# A nanobody against Gp52, replacement by replacement

The surface of Gp52 that this nanobody covers runs along an exposed strand edge, with a short helix on one side and a further strand and its loops on the other.

Target sequence: MSVITDRFEAVDESGNKYNVVVRQDVIDTSTFAEQSSELSLKEYRLSNGEPLNRVSENVFRLVRSGVEITRI

Starting nanobody: QVQLVESGGGSVQAGGSLRLSCVASGDTFRINLLGWFRQAPGKEREGVAALRTSDGSTYYADSVKGRFTVSLDNAKNTVYLQMNSLKPEDTALYYCAAMARALGDSDPRIYDGYWGQGTQVTVSA

Backbone model:
Amino acid sequence: MSVITDRFEAVDESGNKYNVVVRQDVIDTSTFAEQSSELSLKEYRLSNGEPLNRVSENVFRLVRSGVEITRI
Amino acid sequence: QVQLVESGGGSVQAGGSLRLSCVASGDTFRINLLGWFRQAPGKEREGVAALRTSDGSTYYADSVKGRFTVSLDNAKNTVYLQMNSLKPEDTALYYCAAMARALGDSDPRIYDGYWGQGTQVTVSA
Repeated sequence: MSVITDRFEAVDESGNKYNVVVRQDVIDTSTFAEQSSELSLKEYRLSNGEPLNRVSENVFRLVRSGVEITRI
Repeated sequence: QVQLVESGGGSVQAGGSLRLSCVASGDTFRINLLGWFRQAPGKEREGVAALRTSDGSTYYADSVKGRFTVSLDNAKNTVYLQMNSLKPEDTALYYCAAMARALGDSDPRIYDGYWGQGTQVTVSA
């Protein structure tokens, strides 16, 4: 089950502001390996639930529109 | 840097087949897991099938075993989901997803999730 671990504001090139939520989940990979291994998966979403893909350390892309936003 | 584009969704009658495709581009060498999730209205997103890129190991949800096959074409950086014997309960928005090592983190256990826009699969009785 994922939990919110961070929130931050971001801005696009037109100056529109966005609220970003970071969710993290611990993934049990024991079915992929002989010994249990836990991985932490980060997901980035707007507060309205719209998914983001991370482009660089501080830049994210809205999956639906392709607009890039930068963490303030 | 990792982009995923799905195609192949649509409407079929129960018992039918569909093949979903997902083209991965950008820093594809960072991808450790590549696969498919789905989400039906009012339900939590669930993993459907995945493939580990290092050795080709596959994973399937119990609800799709024997009916769905995930495969990877390395030359095209494309993952497929062949869906056979479709049932109305397979109706959902299907997302291509990847796990790639997180940018800017030194901890090797932290991964960023990458998502496509989703492709709708509708199975009617």

Every structure and every effect on binding here comes from computation, not experiment. Numbering is sequential along each chain, rather than by an antibody scheme. Each design is compared with the parent, meaning the best design so far, and replacements are always in the binder.

## R109G and Y111L

How does R109G with Y111L compare: better binder, worse binder, or equivalent? Equivalent, by prediction, so the parent stays.

Both positions lie in CDR3 and hydrogen-bond to the target strand, 109 with Ser40 and 111 with Ser40 and Lys42. These bonds join backbone to backbone and survive the new side chains. Leu111 adds contact with target Leu41, while binder Met99 loses target Leu39.

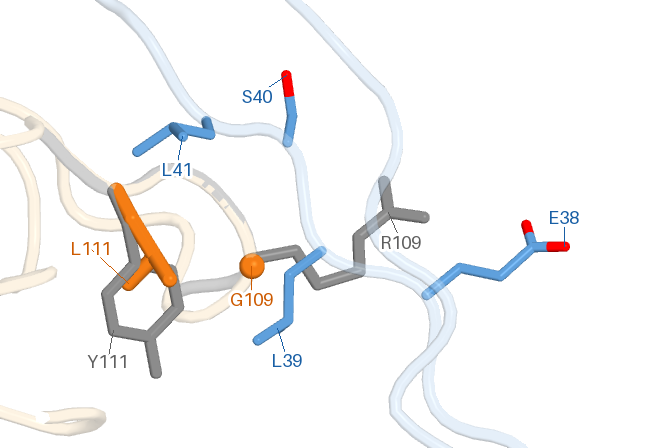
Y111L and R109G beside target Glu38 to Leu41, with old side chains gray, new ones orange and target residues blue. The close-ups each come from a single predicted structure, whose polar contacts are dashed; some don't hold up in repeat predictions, and the text doesn't count them.

## Y114K

What does Y114K do to predicted affinity? It lowers it sharply, and the parent stands.

In CDR3, Tyr114 lies against target Asn53 and Arg54 and hydrogen-bonds to the latter's backbone. With lysine, no reliable binding pose emerges. Losing the broad ring, and bringing a positive charge near an arginine, may both contribute.

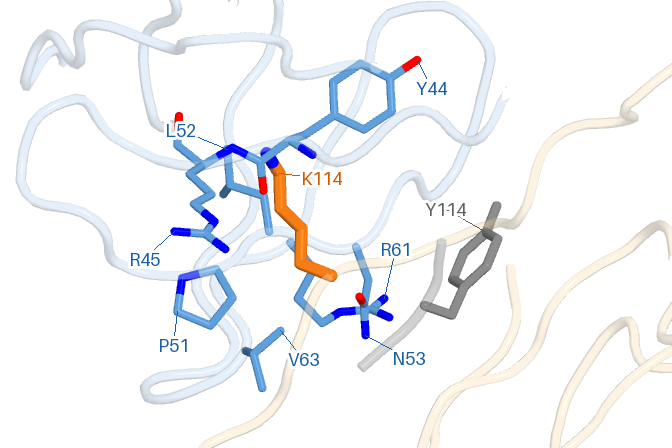
Y114K laid onto the parent's pose, near target Tyr44, Pro51, Leu52 and Asn53.

## Y59H and Y111L

True or false: the design with Y59H and Y111L binds about as well as the parent? False; it is predicted to bind better and becomes the parent.

In CDR2, His59 touches target Thr31 as well as Phe32, which tyrosine already reached. Leu111 keeps the strand bonds and its contact with target Leu39. Binder Arg109 and Asp112 gain packing on target Leu39 and Tyr44, respectively. Neither replacement can be credited alone.

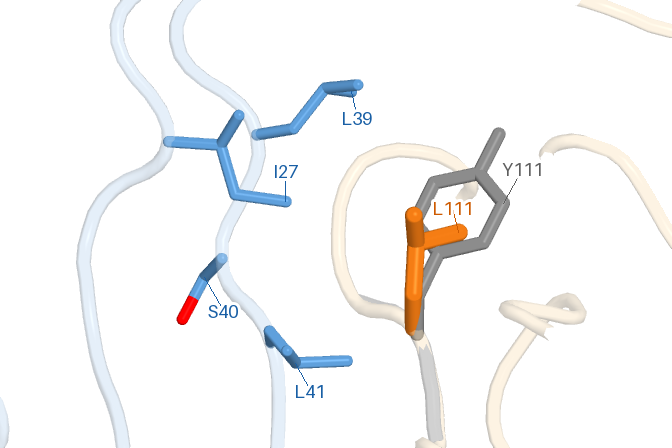
Y111L beside target Ile27, Leu39, Ser40 and Leu41.

## I110V

Would I regret ordering I110V? No, it improves predicted binding and is carried forward.

Both isoleucine and valine at this CDR3 position rest against target Lys42, so the contacts do not explain the gain. Valine may fit more easily while keeping the branched shape that suits a strand.

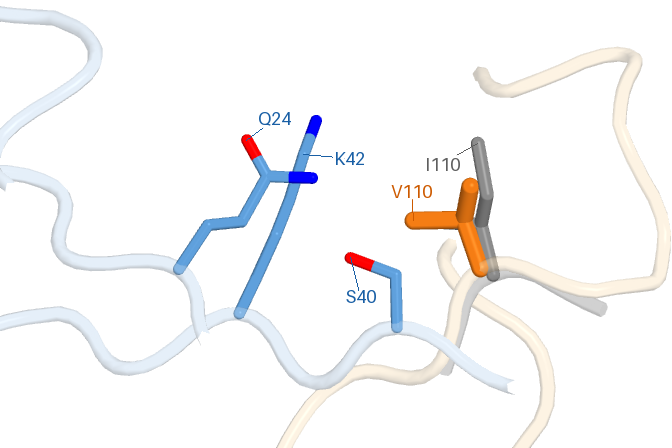
I110V beside target Gln24, Ser40 and Lys42.

## R109I

Would the R109I design bind less well than the parent? Yes, far less well by prediction, so Arg109 stays.

Isoleucine keeps the backbone bond to target Ser40 and contact with Leu39, but loses arginine's contact with Ser37. Binder His59 also loses a hydrogen bond to target Thr31, and binder Asp112 its packing on target Tyr44. Since glycine was tolerated alongside Y111L, awkward branching seems a likelier cause than lost length.

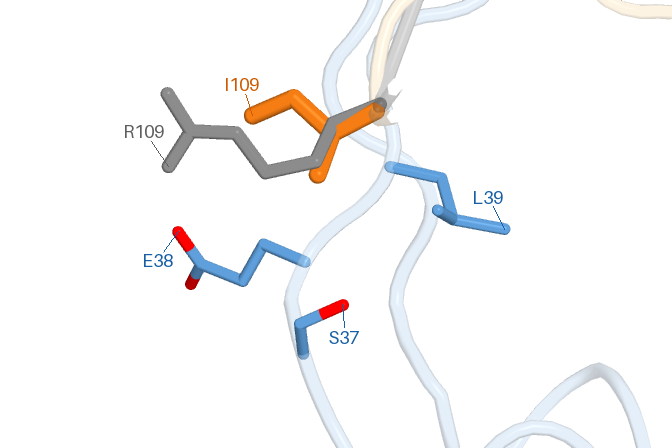
R109I beside target Ser37, Glu38 and Leu39.

## L103I

Is binding preserved, improved, or reduced after L103I? Preserved, in the model, and the parent is unchanged.

Either CDR3 side chain lies on target Arg54 and Ser56, with a backbone hydrogen bond to Arg54. Isoleucine also reaches target Glu57, to no evident benefit.

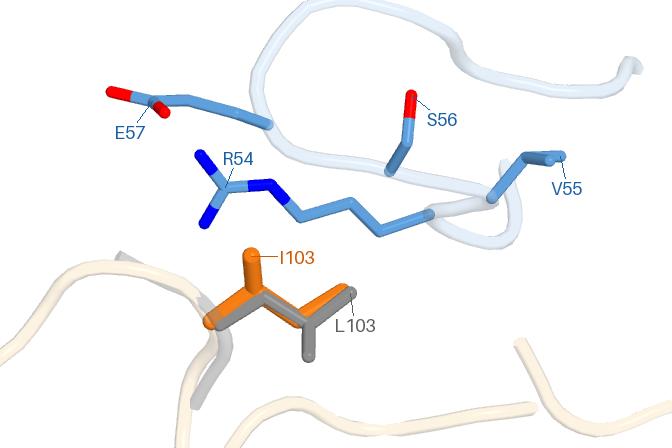
L103I beside target Arg54 to Glu57.

## V110L

Does V110L make a better, worse, or equivalent binder? A worse one, by prediction, so valine stays.

Leucine touches target Ser40 as well as Lys42, but binder Asp105 loses its salt bridge to that lysine. Valine now leads both larger side chains, suggesting limited room.

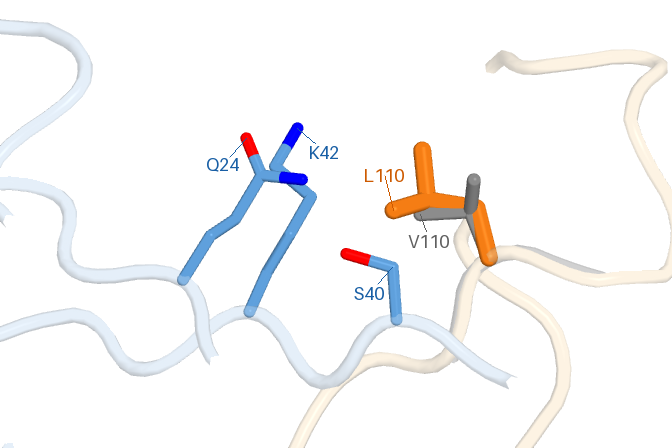
V110L beside target Gln24, Ser40 and Lys42.

## L33S

What does L33S do to affinity? Predicted affinity falls steeply, and the replacement is dropped.

Leu33, in CDR1, sits against target Phe32. Serine still touches the ring, but a small polar group probably covers this oily surface poorly.

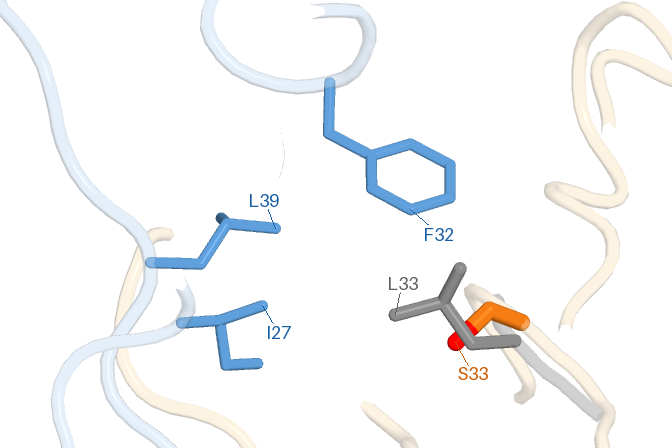
L33S beside target Ile27, Phe32 and Leu39.

## L33I, S57F and G113R

True or false: L33I, S57F and G113R together leave binding about the same? False; predicted binding improves, giving a new parent.

Ile33 keeps contact with target Phe32, and Phe57 in CDR2 presses on that ring where serine only grazed it. In CDR3, Arg113 retains glycine's backbone bond to target Lys42, lies along Leu41 and Glu43, and takes over the Glu43 salt bridge from binder Arg45. The combination gains even though binder His59 and Asp105 lose polar contacts, but the individual shares are unknown.

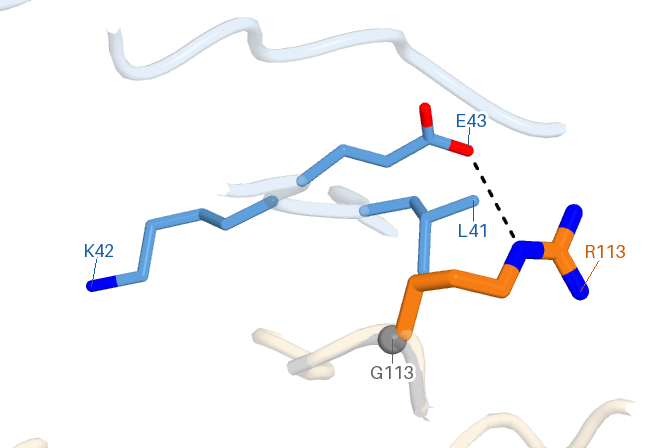
G113R beside target Leu41, Lys42 and Glu43.

## R109K

Would I regret ordering R109K? Not really; computed binding is unchanged, and the parent stays.

Lysine, also long, flexible and positive, preserves the contact with target Leu39 and the backbone bond to Ser40. Arginine's particular head group appears dispensable.

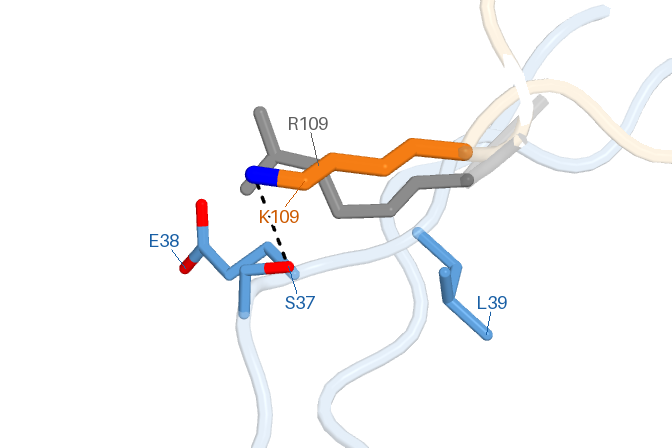
R109K beside target Ser37, Glu38 and Leu39.

## D112M, R113K and Y114R

Would a design with D112M, R113K and Y114R bind less well? Yes, it is expected to bind much less well and is set aside.

In CDR3, Asp112 hydrogen-bonds to target Tyr44 and forms a salt bridge with Arg54; methionine merely touches both. Lys113 keeps arginine's contacts. Arg114 holds the bond to target Arg54's backbone but loses tyrosine's packing. The changes at 112 and 114 are the likely causes, together making the binder more positive beside a target arginine.

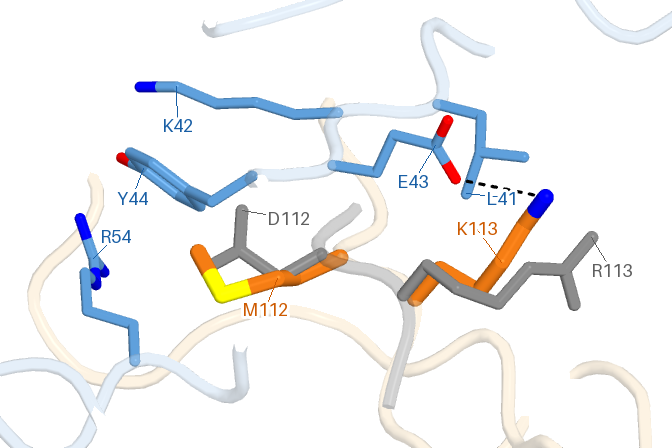
R113K and D112M beside target Leu41 to Tyr44 and Arg54.

## R52P

Does R52P preserve, improve, or reduce binding? It improves it in the prediction, and this design becomes the parent.

Arg52, in CDR2, lies on target Phe32 and hydrogen-bonds to its backbone, whereas proline hardly reaches it. Lost contacts do not explain a gain. Proline may stiffen the loop or leave room for binder Phe57.

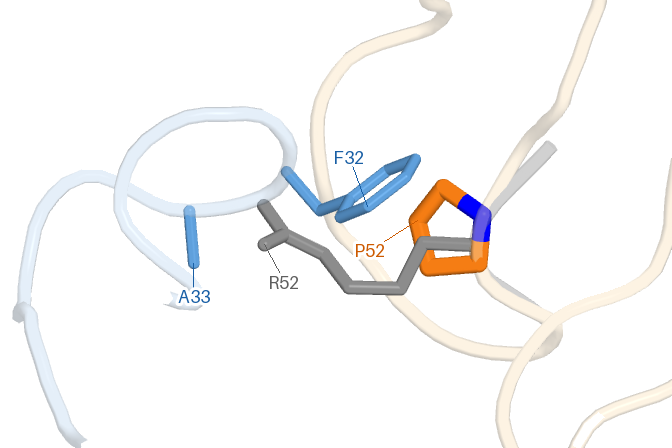
R52P beside target Phe32 and Ala33.

## A102R, V110L and D112N

Is the design with A102R, V110L and D112N better, worse, or equivalent? Far worse by prediction, so the parent remains.

No convincing pose is found. In the parent's CDR3, Ala102 skims target Lys42, so arginine could bring like charges together. Asn112 lacks the charge to pair with target Arg54, and V110L was already unfavorable alone. Any of these could contribute.

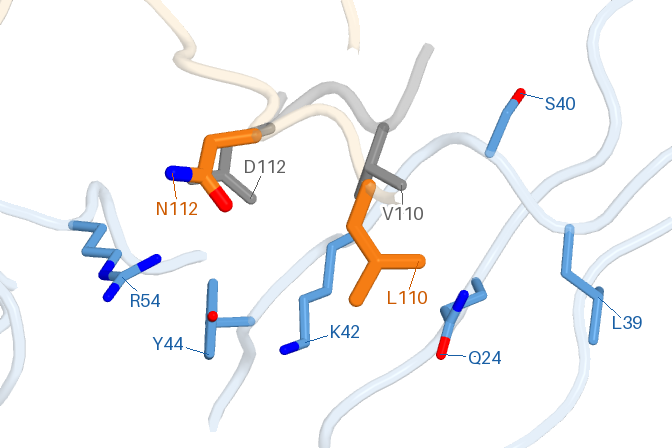
D112N and V110L near target Ser40, Lys42, Tyr44 and Arg54.

## D112Y

What does D112Y do to predicted affinity? It lowers it greatly, and Asp112 stays.

The model cannot place this design with confidence. Tyrosine gives up the salt bridge to target Arg54 and is probably too bulky for aspartate's spot beside target Tyr44.

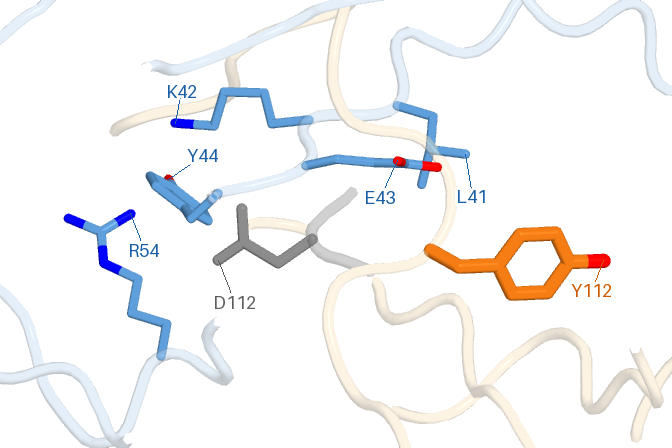
D112Y laid onto the parent's pose, near target Lys42, Tyr44 and Arg54.

## D55N, F57Y and L103I

True or false: the design with D55N, F57Y and L103I binds about like the parent? True, by prediction, so the parent is kept.

Position 55 in CDR2 only brushes target Phe32, before and after. Tyr57 keeps phenylalanine's packing on target Thr31 and Phe32 and its backbone bond to Phe32, and extends to Ala33 and Glu34. Ile103 again reaches target Glu57. More contact need not mean a better design.

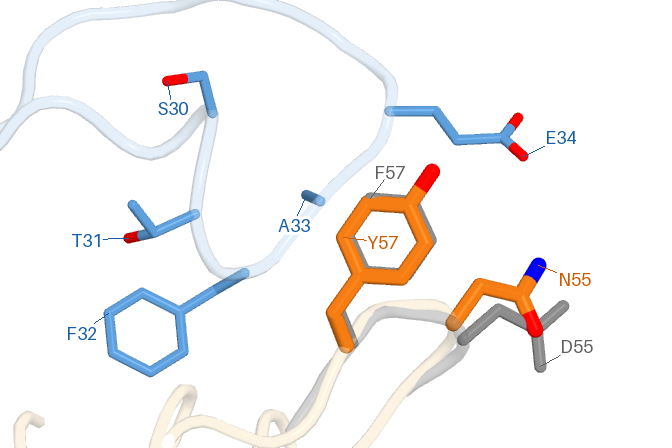
F57Y and D55N beside target Ser30 to Glu34.

## D112H

Would I regret ordering D112H? Probably; predicted binding gets worse, and the parent stands.

Histidine still hydrogen-bonds to target Tyr44 and touches Lys42 and Arg54, but the salt bridge is gone. Binder Leu103 also loses its hold on target Arg54. The hydrogen bond alone apparently cannot stand in for aspartate's charge and small size.

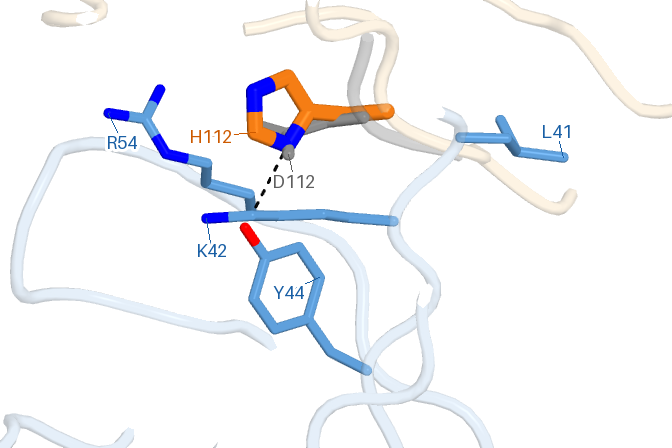
D112H beside target Leu41, Lys42, Tyr44 and Arg54.

## L51S

Would the L51S design bind less well? No, about as well in the model, and Leu51 stays.

Neither side chain at this CDR2 position makes lasting contact with the target, which probably explains the tolerance.

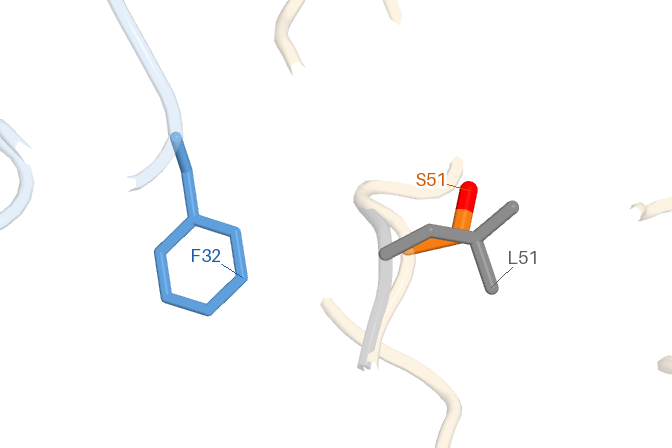
L51S shown with target Phe32.

## F57S and L111Y

Is binding preserved, improved, or reduced after F57S with L111Y? Reduced, by prediction, so neither is adopted.

Both restore starting residues. Ser57 loses the packing on target Thr31 and Phe32 and the backbone bond to Phe32. Tyr111 keeps its strand bonds and target Leu39 but loses Leu41. Their effects cannot be separated.

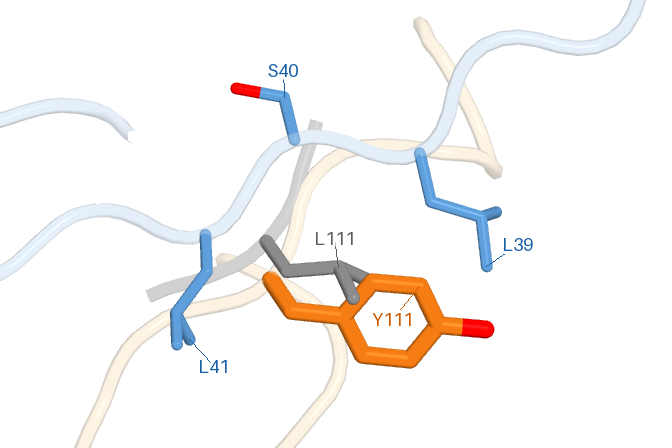
L111Y beside target Leu39, Ser40 and Leu41.

## A102L, G104N and Y114A

Do A102L, G104N and Y114A make a better, worse, or equivalent binder? A much worse one by prediction, leaving the parent in place.

No dependable pose appears. In the parent's CDR3, Ala102 and Gly104 lie at the fringe, near target Lys42 and Glu57 respectively. Removing Tyr114's ring from target Asn53 and Arg54 is the leading suspect, given Y114K, though the other replacements could distort the loop.

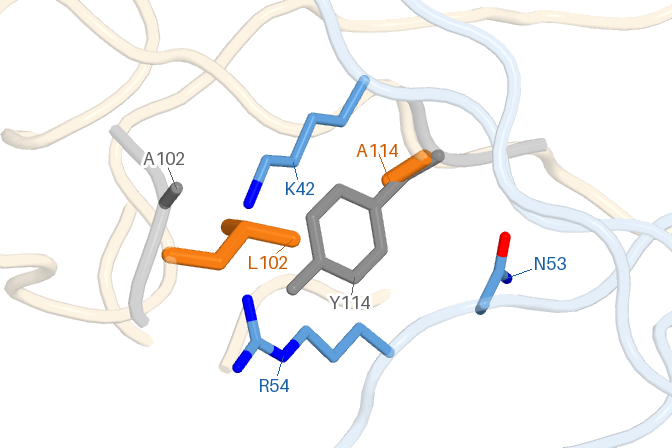
Y114A and A102L near target Lys42, Asn53 and Arg54.

## What Gp52 wants from a binder

The best design carries L33I, R52P, S57F, Y59H, I110V, Y111L and G113R, and is predicted to bind far better than the start, with a confidently modelled interface.

Final sequence: QVQLVESGGGSVQAGGSLRLSCVASGDTFRINILGWFRQAPGKEREGVAALPTSDGFTHYADSVKGRFTVSLDNAKNTVYLQMNSLKPEDTALYYCAAMARALGDSDPRVLDRYWGQGTQVTVSA

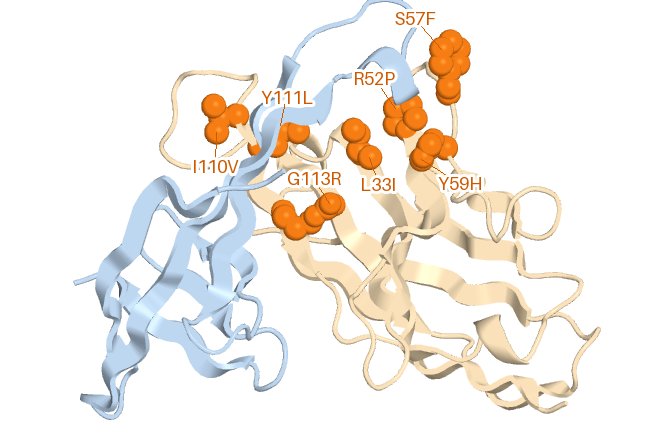
The final complex, with the target pale blue, the binder pale orange and side chains that differ from the start as orange spheres.

The predictions favor a CDR3 whose backbone pairs with target Ser40 and Lys42 through binder positions 109, 111 and 113. Along it, they favor arginine or lysine at 109 and a compact valine at 110. Leu111 against target Leu39 and Leu41, and Arg113 facing Glu43, belong to successful combinations.

Around target Arg54, they favor the binder's small, acidic Asp112 and aromatic Tyr114, with leucine or isoleucine at 103. Around target Phe32, they favor a hydrophobic side chain at binder position 33, an aromatic ring at 57 and proline over arginine at 52.

The changes to avoid, on these predictions, are isoleucine at 109, leucine at 110, serine at 33 and, above all, giving up Asp112 or Tyr114: every design that replaces either fares worse.